A minibinder against the head closure knob

The target was the head closure knob, with this sequence: MYKDKVTIKRSQIVLLEDGSDKYNLAEIYVDIPCKLSQNNRSILSDKNDRATSISEDYILTLSPNYELKPNDVAIITTNLNQKLILDIIKPFKYPTHMEVSVRKKSDA

The starting design was a 91-residue minibinder: SPPPYLVTLRLRPKDAPDLVAHARFRFVNGKLYLLSAYIRPNPNPPEPRLKTVRAKDVSEKEVEEMIRQALRILRNLYGMDFEPLEIEIRN

The predicted pose of the binder on its target:
């Protein structure tokens, strides 16, 4: 069962009253049930167990009813209250669920 | 001249009744401008009919036009058909 929660932000153009445009990164889906899984594409590690994984790729699984797009921002709260901010790379819909490739933002 | 209104809607996607949409607009000179919108899980069933709360100088025809524009804007944003559950119109 989906025990994690995700909020999706997307850049939107808002037409202001004076005729100008404003770009706004806005929440478009809030607290959607999901499952976050780590998609560990392990790098070669030393056989004596001292290397660390550097994979920052994850799979977000949720209902196929939502329309997620590349470059949306996913704010995930795990069922253990860990918070992650991930970029949506590529959604893929199956008949019963959607799997979304997500990645941690590189540096600030 | 009529004042600008703040228009707040709660809506349900027709094909996803377990969701609710919240949207806020400014209505100026007969045109809606989107301020914010979001969709979240709907823990409560929708009411059986549209609830309307409006400023007394807003006609029924204006309410219908606000709803029509809102549904079009939200269809463009989410790719979904909505039905309104609640509309509040304030000065």
């Amino acid at each position: 069962m989906y025990k994690d929660k995700v909020t999706i932000k997307r850049s939107q153009i808002v037409l202001l009253e004076d005729g100008s445009d404003k770009y706004n990164l806005a929440e478009i889906y809030v607290d959607i049930p999901c499952k976050l899984s780590q998609n560990n594409r392990s790098i070669l590690s030393d056989k004596n167990d001292r290397a660390t994984s550097i994979s920052e790729d994850y799979i977000l699984t949720l209902s196929p009813n939502y329309e997620l797009k590349p470059n949306d921002v996913a704010i995930i709260t795990t069922n253990l209250n860990q918070k992650l901010i991930l970029d949506i790379i590529k959604p893929f819909k199956y008949p019963t669920h959607m799997e979304v490739s997500v990645r941690k933002k590189s540096d600030a | 001249s009529p004042p600008p209104y703040l228009v707040t809607l709660r809506l349900r996607p027709k094909d996803a009744p377990d969701l609710v949409a919240h949207a806020r607009f400014r209505f100026v000179n007969g045109k809606l401008y989107l301020l914010s919108a979001y969709i979240r899980p709907n823990p409560n069933p929708p009411e059986p009919r549209l609830k309307t709360v409006r400023a007394k100088d807003v006609s029924e025809k204006e309410v219908e036009e606000m709803i029509r524009q809102a549904l079009r804007i939200l269809r463009n944003l989410y790719g979904m058909d909505f039905e309104p559950l609640e509309i509040e119109i304030r000065n």

The site lay mostly on the target's strands, taking in Arg10, Gln12, Val14 to Leu16, Asn24 and the run from Glu27 to Pro33, with loops contributing Glu17 and Asn65 to Glu67. The starting binder met it mainly through its third strand. There Ile39 made backbone-to-backbone hydrogen bonds with target Ile28 and Val30, as paired strands do in a sheet, and rested against target Tyr29. Binder Tyr38 lay on target Ile28 and Val30, binder Arg40 lay on target Val30 and formed a salt bridge with Asp31, and binder Pro41 sat against target Asp31 and Ile32.

From the binder's first helix, Tyr78 packed against target Ile28 and Tyr29 and hydrogen-bonded to the Ile28 backbone. Farther out, binder Leu19, Val28 and Tyr33 touched target Tyr66, Glu17 and Leu15, respectively.

All the structures and binding outcomes here were predicted by computer, and none was measured. Each round put one or more mutations into the template, meaning the best design up to that point, and was judged against it. Mutations always refer to the binder.

Round 1 introduced p.Leu34Tyr, and computed binding went up. The leucine, on the third strand, had only grazed target Val14. The tyrosine packed against both Val14 and Gln12 and made a hydrogen bond to Gln12. A ring tipped with a hydroxyl suits a patch where a nonpolar side chain sits beside an amide, and the extra reach probably accounted for the gain. This variant became the template.

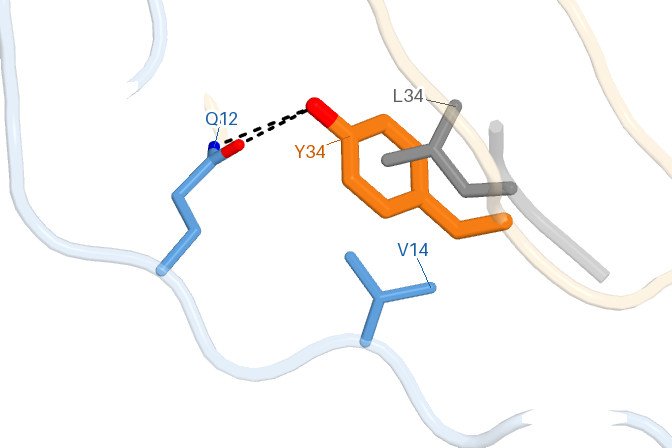
The p.Leu34Tyr mutation beside target Gln12 and Val14, with the old side chain in gray, the new one in orange and the target's residues in blue. Dashes in these pictures mark polar contacts in a single prediction; the text counts only contacts that most of the models share.

Round 2 combined p.Ala16Leu + p.Ile73Arg, and computed binding rose. In a binder loop, Ala16 had scarcely reached target Asn65, whereas the longer leucine packed against it. Position 73, on the first helix, had no stable contact with the target as either residue. Elsewhere, binder Tyr33 picked up contact with target Leu15, and binder Tyr34 lost its hydrogen bond to target Gln12. The leucine offered the more visible explanation, but neither mutation was tested alone, so the credit belonged to the pair. Both were carried forward.

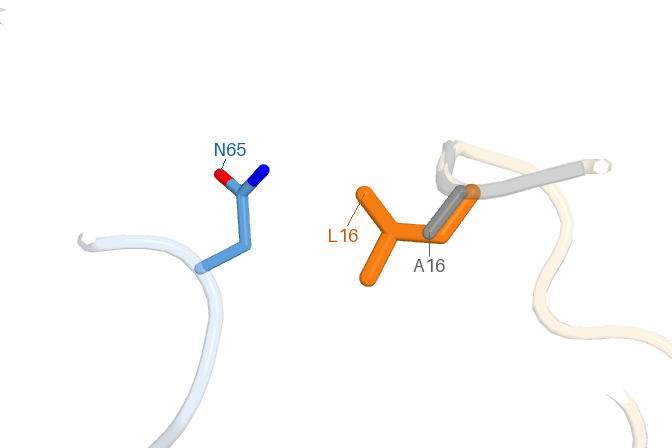
The p.Ala16Leu mutation with target Asn65.

With p.Tyr38His in round 3, computed binding went down sharply. The histidine still lay on target Ile28 and Val30, just as the tyrosine had, so the identity of the partners did not explain the loss. My inference is that the smaller, more polar ring covered these nonpolar side chains less well. The template kept its tyrosine.

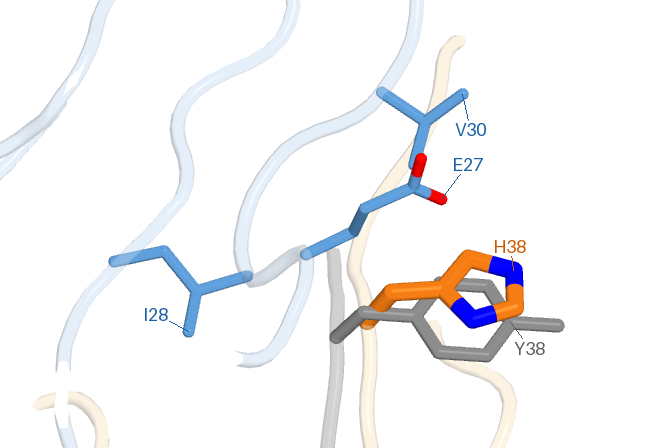
The p.Tyr38His mutation with target Glu27, Ile28 and Val30.

Round 4 tried p.Ile39Trp, which sent computed binding far down. The isoleucine had paired its backbone with target Ile28 and Val30 and set its side chain against Tyr29. With tryptophan, the binder could not be placed on the target with confidence, leaving no new contacts to read. Isoleucine branches at its beta carbon and favors a strand conformation, and a bulky indole may have been hard to fit while keeping the backbones together. The mutation was dropped.

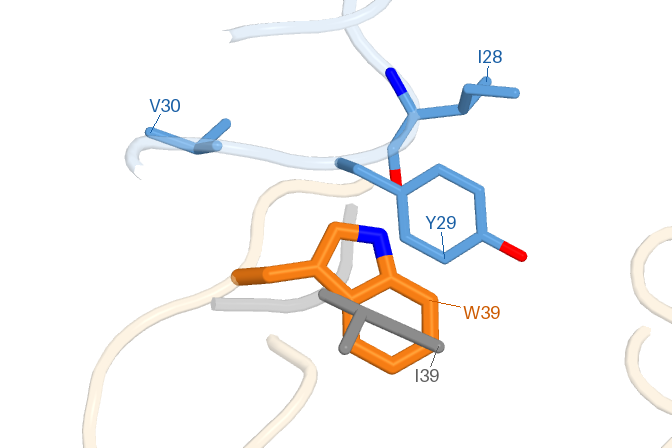
The p.Ile39Trp variant laid onto the earlier design's pose, with target Ile28, Tyr29 and Val30.

Round 5 put p.Ile39Glu at the same position, and computed binding fell steeply. Again no reliable pose emerged. Glutamate is much slimmer than tryptophan, so bulk alone could not explain both results, and a charge next to target Tyr29 would probably be costly to bury. Both replacements gave up a compact, branched, nonpolar side chain, which suggested that even backbone pairing depended on the side chain behind it. Ile39 stayed.

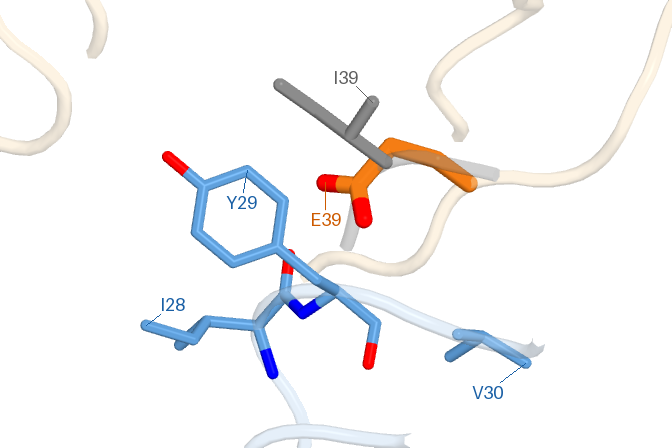
The p.Ile39Glu variant laid onto the earlier design's pose, with target Ile28, Tyr29 and Val30.

In round 6, p.Leu35Arg + p.Tyr38Lys lowered computed binding by a wide margin. Leu35 had brushed target Val14 and Leu15, and the arginine held no lasting contact. Lys38 kept target Val30 but left Ile28 for Glu27, with which it packed and formed a salt bridge. Binder Tyr33 shifted from target Leu15 to Leu16 and Glu17, binder Tyr34 regained its hydrogen bond to target Gln12, and binder Arg26 stopped packing against target Glu17.

The new polar contacts evidently did not make up for what was lost. Uncovering target Ile28 would fit the histidine result, although Arg35 may have shared the blame. Neither mutation was kept.

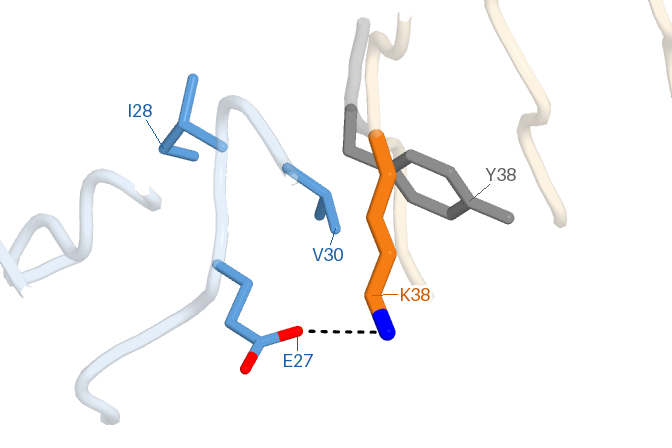
The p.Tyr38Lys mutation with target Glu27, Ile28 and Val30.

Round 7 made the substitution p.Arg75Lys, and computed binding stayed about level. Neither side chain at this helix position engaged the target consistently. Exchanging one long, positive residue for another outside the interface would be expected to matter little, and the template remained as it was.

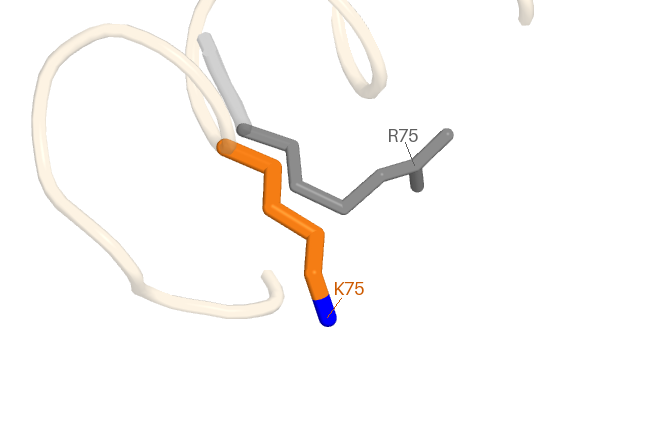
The p.Arg75Lys mutation, with no target residue near enough to be drawn.

Round 8 brought in p.Leu6Asp, and computed binding went up. Position 6, on the first strand, made no sustained contact with the target before or after. The differences appeared elsewhere, as binder Val28 came to pack against target Glu17 and binder Tyr33 moved from target Leu15 onto Leu16 and Glu17. The aspartate may have subtly altered how the binder's sheet sat, but the contacts did not reveal a mechanism, and a similar shift of Tyr33 had accompanied the loss in round 6. The variant became the new template.

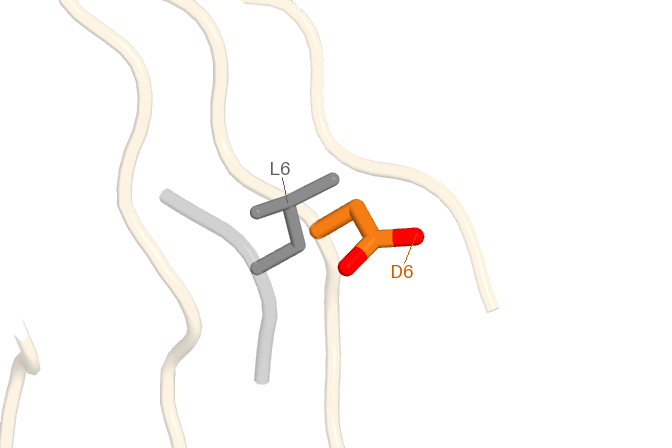
The p.Leu6Asp mutation, which has no target residue close enough to show.

After p.Arg26Lys in round 9, computed binding was essentially unchanged. Arg26, on the binder's second strand, had formed a salt bridge with target Glu17, while the lysine made only glancing contact with it. That particular bridge therefore seemed to be worth little, at least while a positive charge remained nearby, as is common for ion pairs exposed to water. The template retained the arginine.

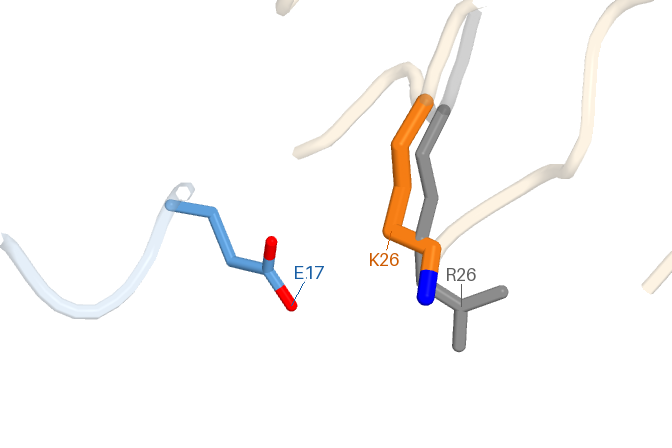
The p.Arg26Lys mutation with target Glu17.

Round 10 tested p.Leu77Pro, and computed binding dropped heavily. The leucine had only skimmed target Arg10 and Gln12. The proline still skimmed Arg10, and binder Tyr34 lost its packing against target Gln12. Such small changes seemed insufficient for so large a fall. Proline lacks the backbone NH that a helix needs, so it may have distorted the helix immediately before binder Tyr78. It was not adopted.

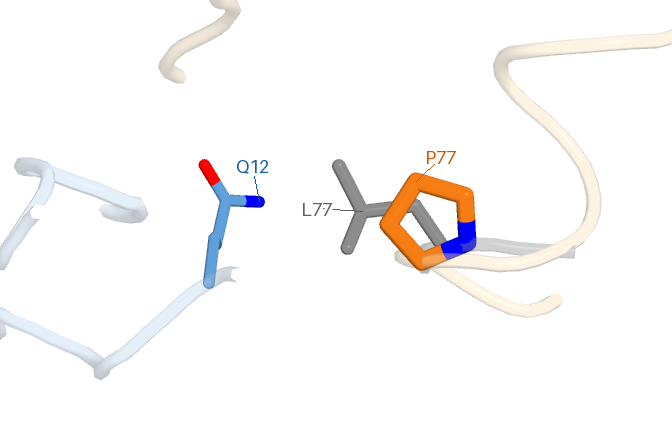
The p.Leu77Pro mutation with target Gln12.

Round 11 paired p.Leu16Val + p.Ile39Pro, and computed binding went far down. No trustworthy pose was found, so neither the contact of binder position 16 with target Asn65 nor the strand pairing could be followed. Proline cannot donate a backbone hydrogen bond and fits poorly within a paired strand. Given the other results at position 39, it was the likelier cause, though the shorter valine was not assessed separately. Both were discarded.

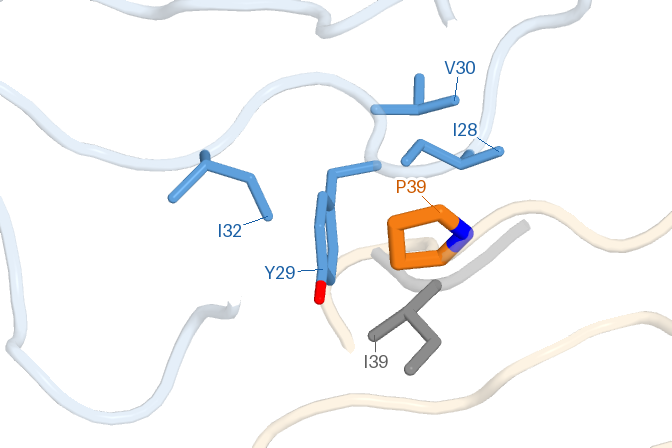
The p.Ile39Pro mutation with target Ile28, Tyr29, Val30 and Ile32, the variant laid onto the earlier design's pose.

For p.Tyr33Asp + p.Ile39Phe in round 12, computed binding also fell a long way. Tyr33 had lain against target Leu16 and Glu17, and Ile39 against Tyr29, but the variant's placement was too uncertain to interpret. An aspartate could have been repelled by target Glu17, and phenylalanine, though nonpolar, lacks the compact branched shape of isoleucine. Either or both could have been responsible, and the template stood.

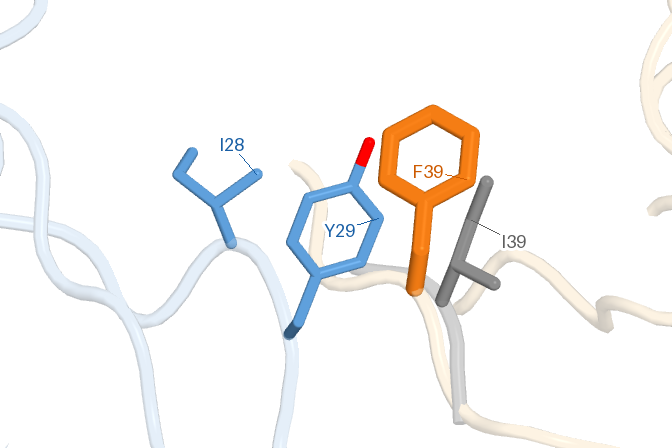
The p.Ile39Phe mutation with target Ile28 and Tyr29.

Round 13 made p.Arg26Leu + p.Arg40Met, and computed binding decreased greatly. Leu26 had no steady partner in place of the salt bridge to target Glu17. Met40 still packed against target Val30 but could not bridge to Asp31. Binder Val28 also came off target Glu17, and binder Tyr33 came off target Leu16 and Glu17.

Since lysine had been tolerated at position 26, it was tempting to blame position 40. Lysine had preserved the charge, however, and this pair removed positive charge opposite both acidic residues, so the effects could not be separated. Both arginines stayed.

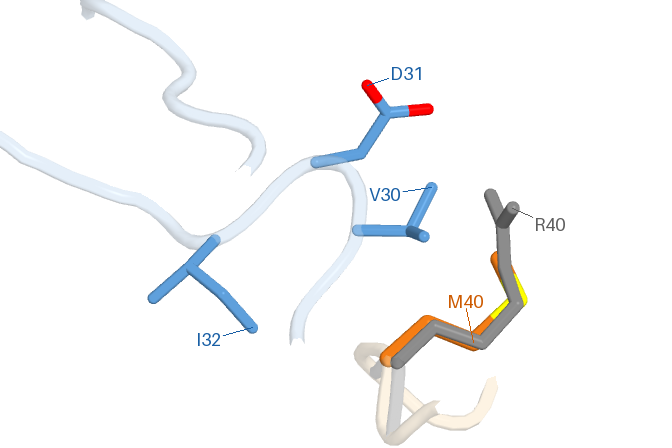
The p.Arg40Met mutation with target Val30, Asp31 and Ile32.

In round 14, p.Tyr33Ile + p.Leu77Phe took computed binding down substantially. Ile33 only just reached target Leu15, giving up the tyrosine's packing on target Leu16 and Glu17. Phe77 made fuller contact than the leucine had, settling against target Gln12 and Ile28. Meanwhile binder Tyr78 lost its packing on target Ile28, binder Tyr34 on target Val14, and binder Val28 on target Glu17. The new ring may have crowded out established contacts, or the loss of Tyr33 may have loosened that side of the interface. The pair was set aside.

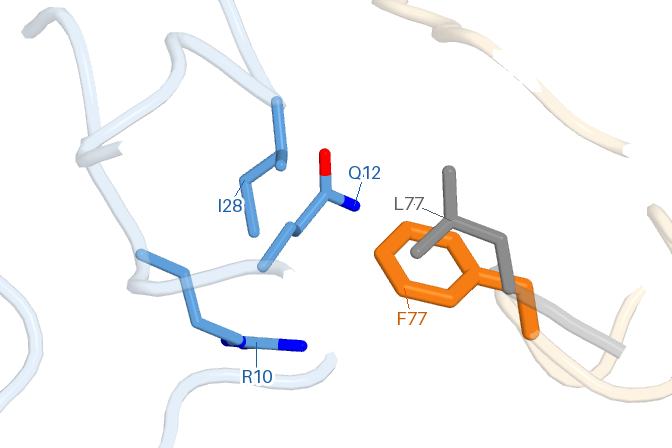
The p.Leu77Phe mutation with target Arg10, Gln12 and Ile28.

Round 15 joined p.Pro41Met + p.Leu77Tyr, and computed binding went down markedly. Pro41 had fitted against target Asp31 and Ile32, and Leu77 had sat at the fringe by target Arg10 and Gln12. The variant had no dependable pose. It swapped a rigid residue for a flexible one at the end of the paired segment and again put a large ring beside binder Tyr78, either of which might have done harm. Neither was carried forward.

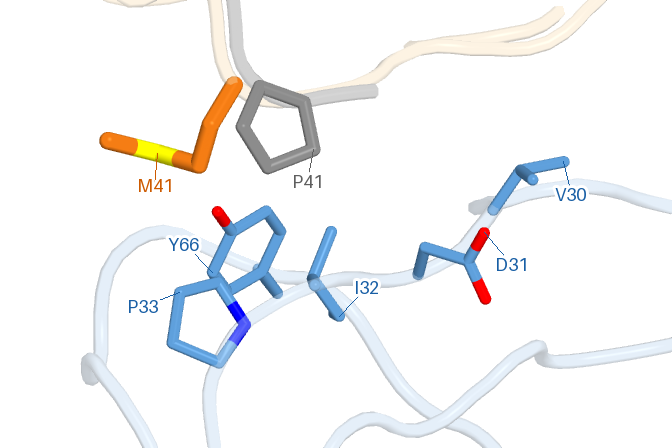
The p.Pro41Met mutation with target Val30, Asp31, Ile32, Pro33 and Tyr66.

With p.Leu35Phe in round 16, computed binding held roughly steady. The leucine had lightly touched target Val14 and Asn24, and the phenylalanine did no more than graze Val14. Binder Tyr34 lost its hold on target Gln12 and Val14, hydrogen bond included. On the other hand, binder Asp15 gained a backbone hydrogen bond to target Asn65, binder Leu16 reached target Tyr66, and binder Tyr33 added target Leu15. The gains and losses apparently cancelled, and the template did not change.

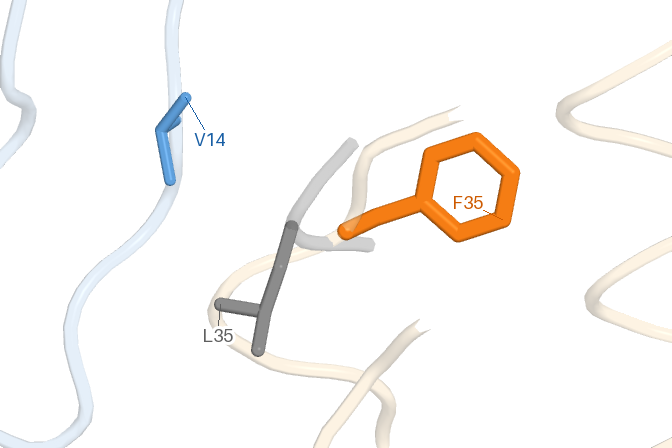
The p.Leu35Phe mutation with target Val14.

Round 17 tried p.Pro41Ser, and computed binding declined sharply. Where the proline had packed against target Asp31 and Ile32, the serine made only faint contact with them and with Val30. Binder Asp15 again hydrogen-bonded through the backbone to target Asn65, and binder Leu16 packed on target Tyr66, without rescuing the result. This mutation isolated position 41 and suggested that the proline's snug ring, its stiff backbone or both mattered, consistent with the methionine variant. Pro41 was retained.

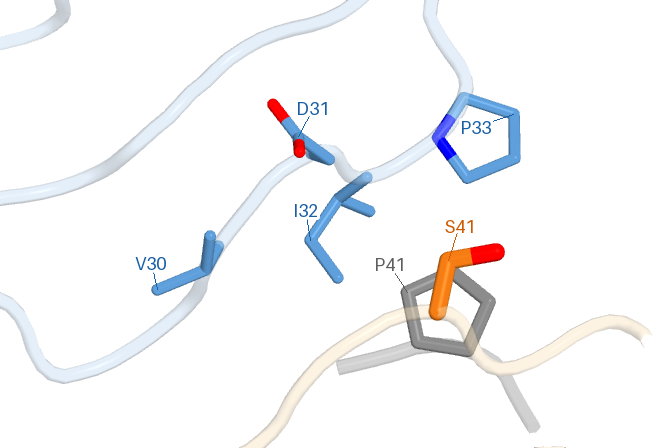
The p.Pro41Ser mutation with target Val30, Asp31, Ile32 and Pro33.

Round 18 combined p.Leu16Tyr + p.Tyr78Thr, and computed binding dropped far below the template's. The binder no longer had a confident position on the target. Tyr78 had covered target Ile28 and Tyr29 and hydrogen-bonded to the Ile28 backbone, and threonine, despite its hydroxyl, is probably too short to do the same. The larger residue at position 16, where leucine had met target Asn65, may also have contributed. Both mutations were left behind.

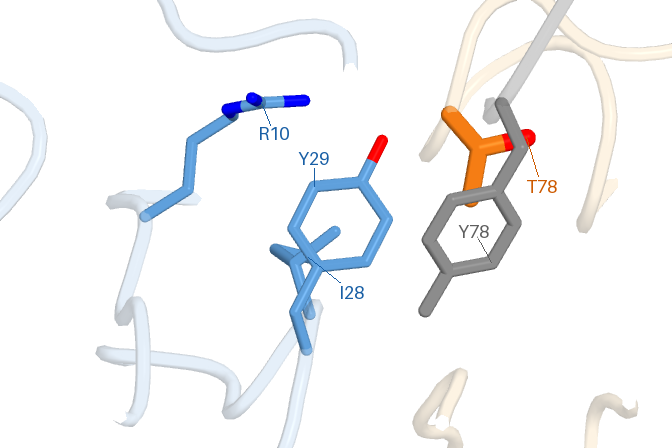
The p.Tyr78Thr mutation with target Arg10, Ile28 and Tyr29.

Round 19 introduced p.Ala37Ile, and computed binding went down steeply. The alanine, on the third strand, had made only marginal contact with target Glu27 and Ile28, yet the isoleucine variant gave no convincing pose. Presumably there was little room for a larger side chain so near the strand pairing, whether against the target or within the binder. The alanine stayed.

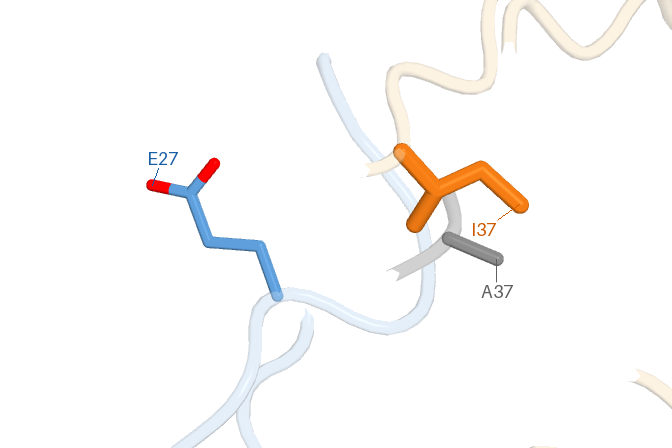
The p.Ala37Ile mutation with target Glu27.

The best design overall was the template from round 8, carrying p.Leu6Asp + p.Ala16Leu + p.Leu34Tyr + p.Ile73Arg. Its computed binding was far above that of the starting design, and its interface was predicted with confidence.

Its sequence was: SPPPYDVTLRLRPKDLPDLVAHARFRFVNGKLYYLSAYIRPNPNPPEPRLKTVRAKDVSEKEVEEMIRQALRRLRNLYGMDFEPLEIEIRN

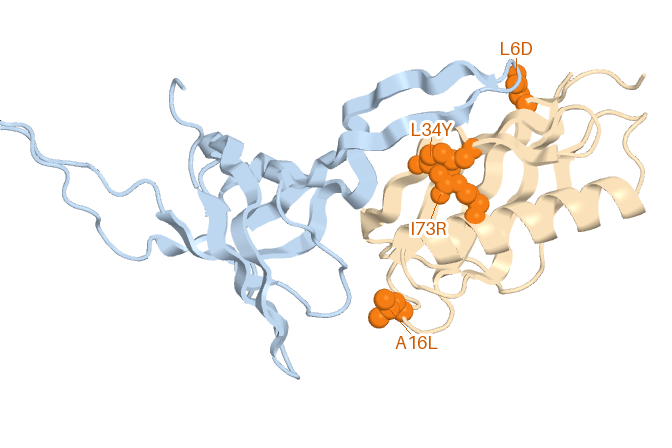
The whole final complex, with the target in pale blue, the binder in pale orange and the side chains that differ from the start as orange spheres.

For this target, the predictions favor a binder strand that pairs with the backbone of target Ile28 and Val30. On the binder, they favor a small residue at 37, tyrosine at 38 to cover target Ile28 and Val30, compact isoleucine at 39 against target Tyr29, and proline at 41 against target Asp31 and Ile32. Arginine at 40 facing target Asp31, tyrosine at 78 over target Ile28 and Tyr29, and tyrosine at 33 by target Leu16 and Glu17 also look worth keeping, although each was replaced only alongside another mutation.

The predicted gains came around that core, from binder Tyr34 reaching target Gln12 and Val14, from binder Leu16 at target Asn65 together with Arg73, and, for unclear reasons, from binder Asp6. Binder position 26, opposite target Glu17, accepted either arginine or lysine. The predictions argue against bulk at 37, against bulky, charged or proline residues at 39, against a smaller or more polar residue at 38, and against proline, and possibly large rings, at 77. They also give no support to trading the established nonpolar packing for a new salt bridge or an extra contact at the rim.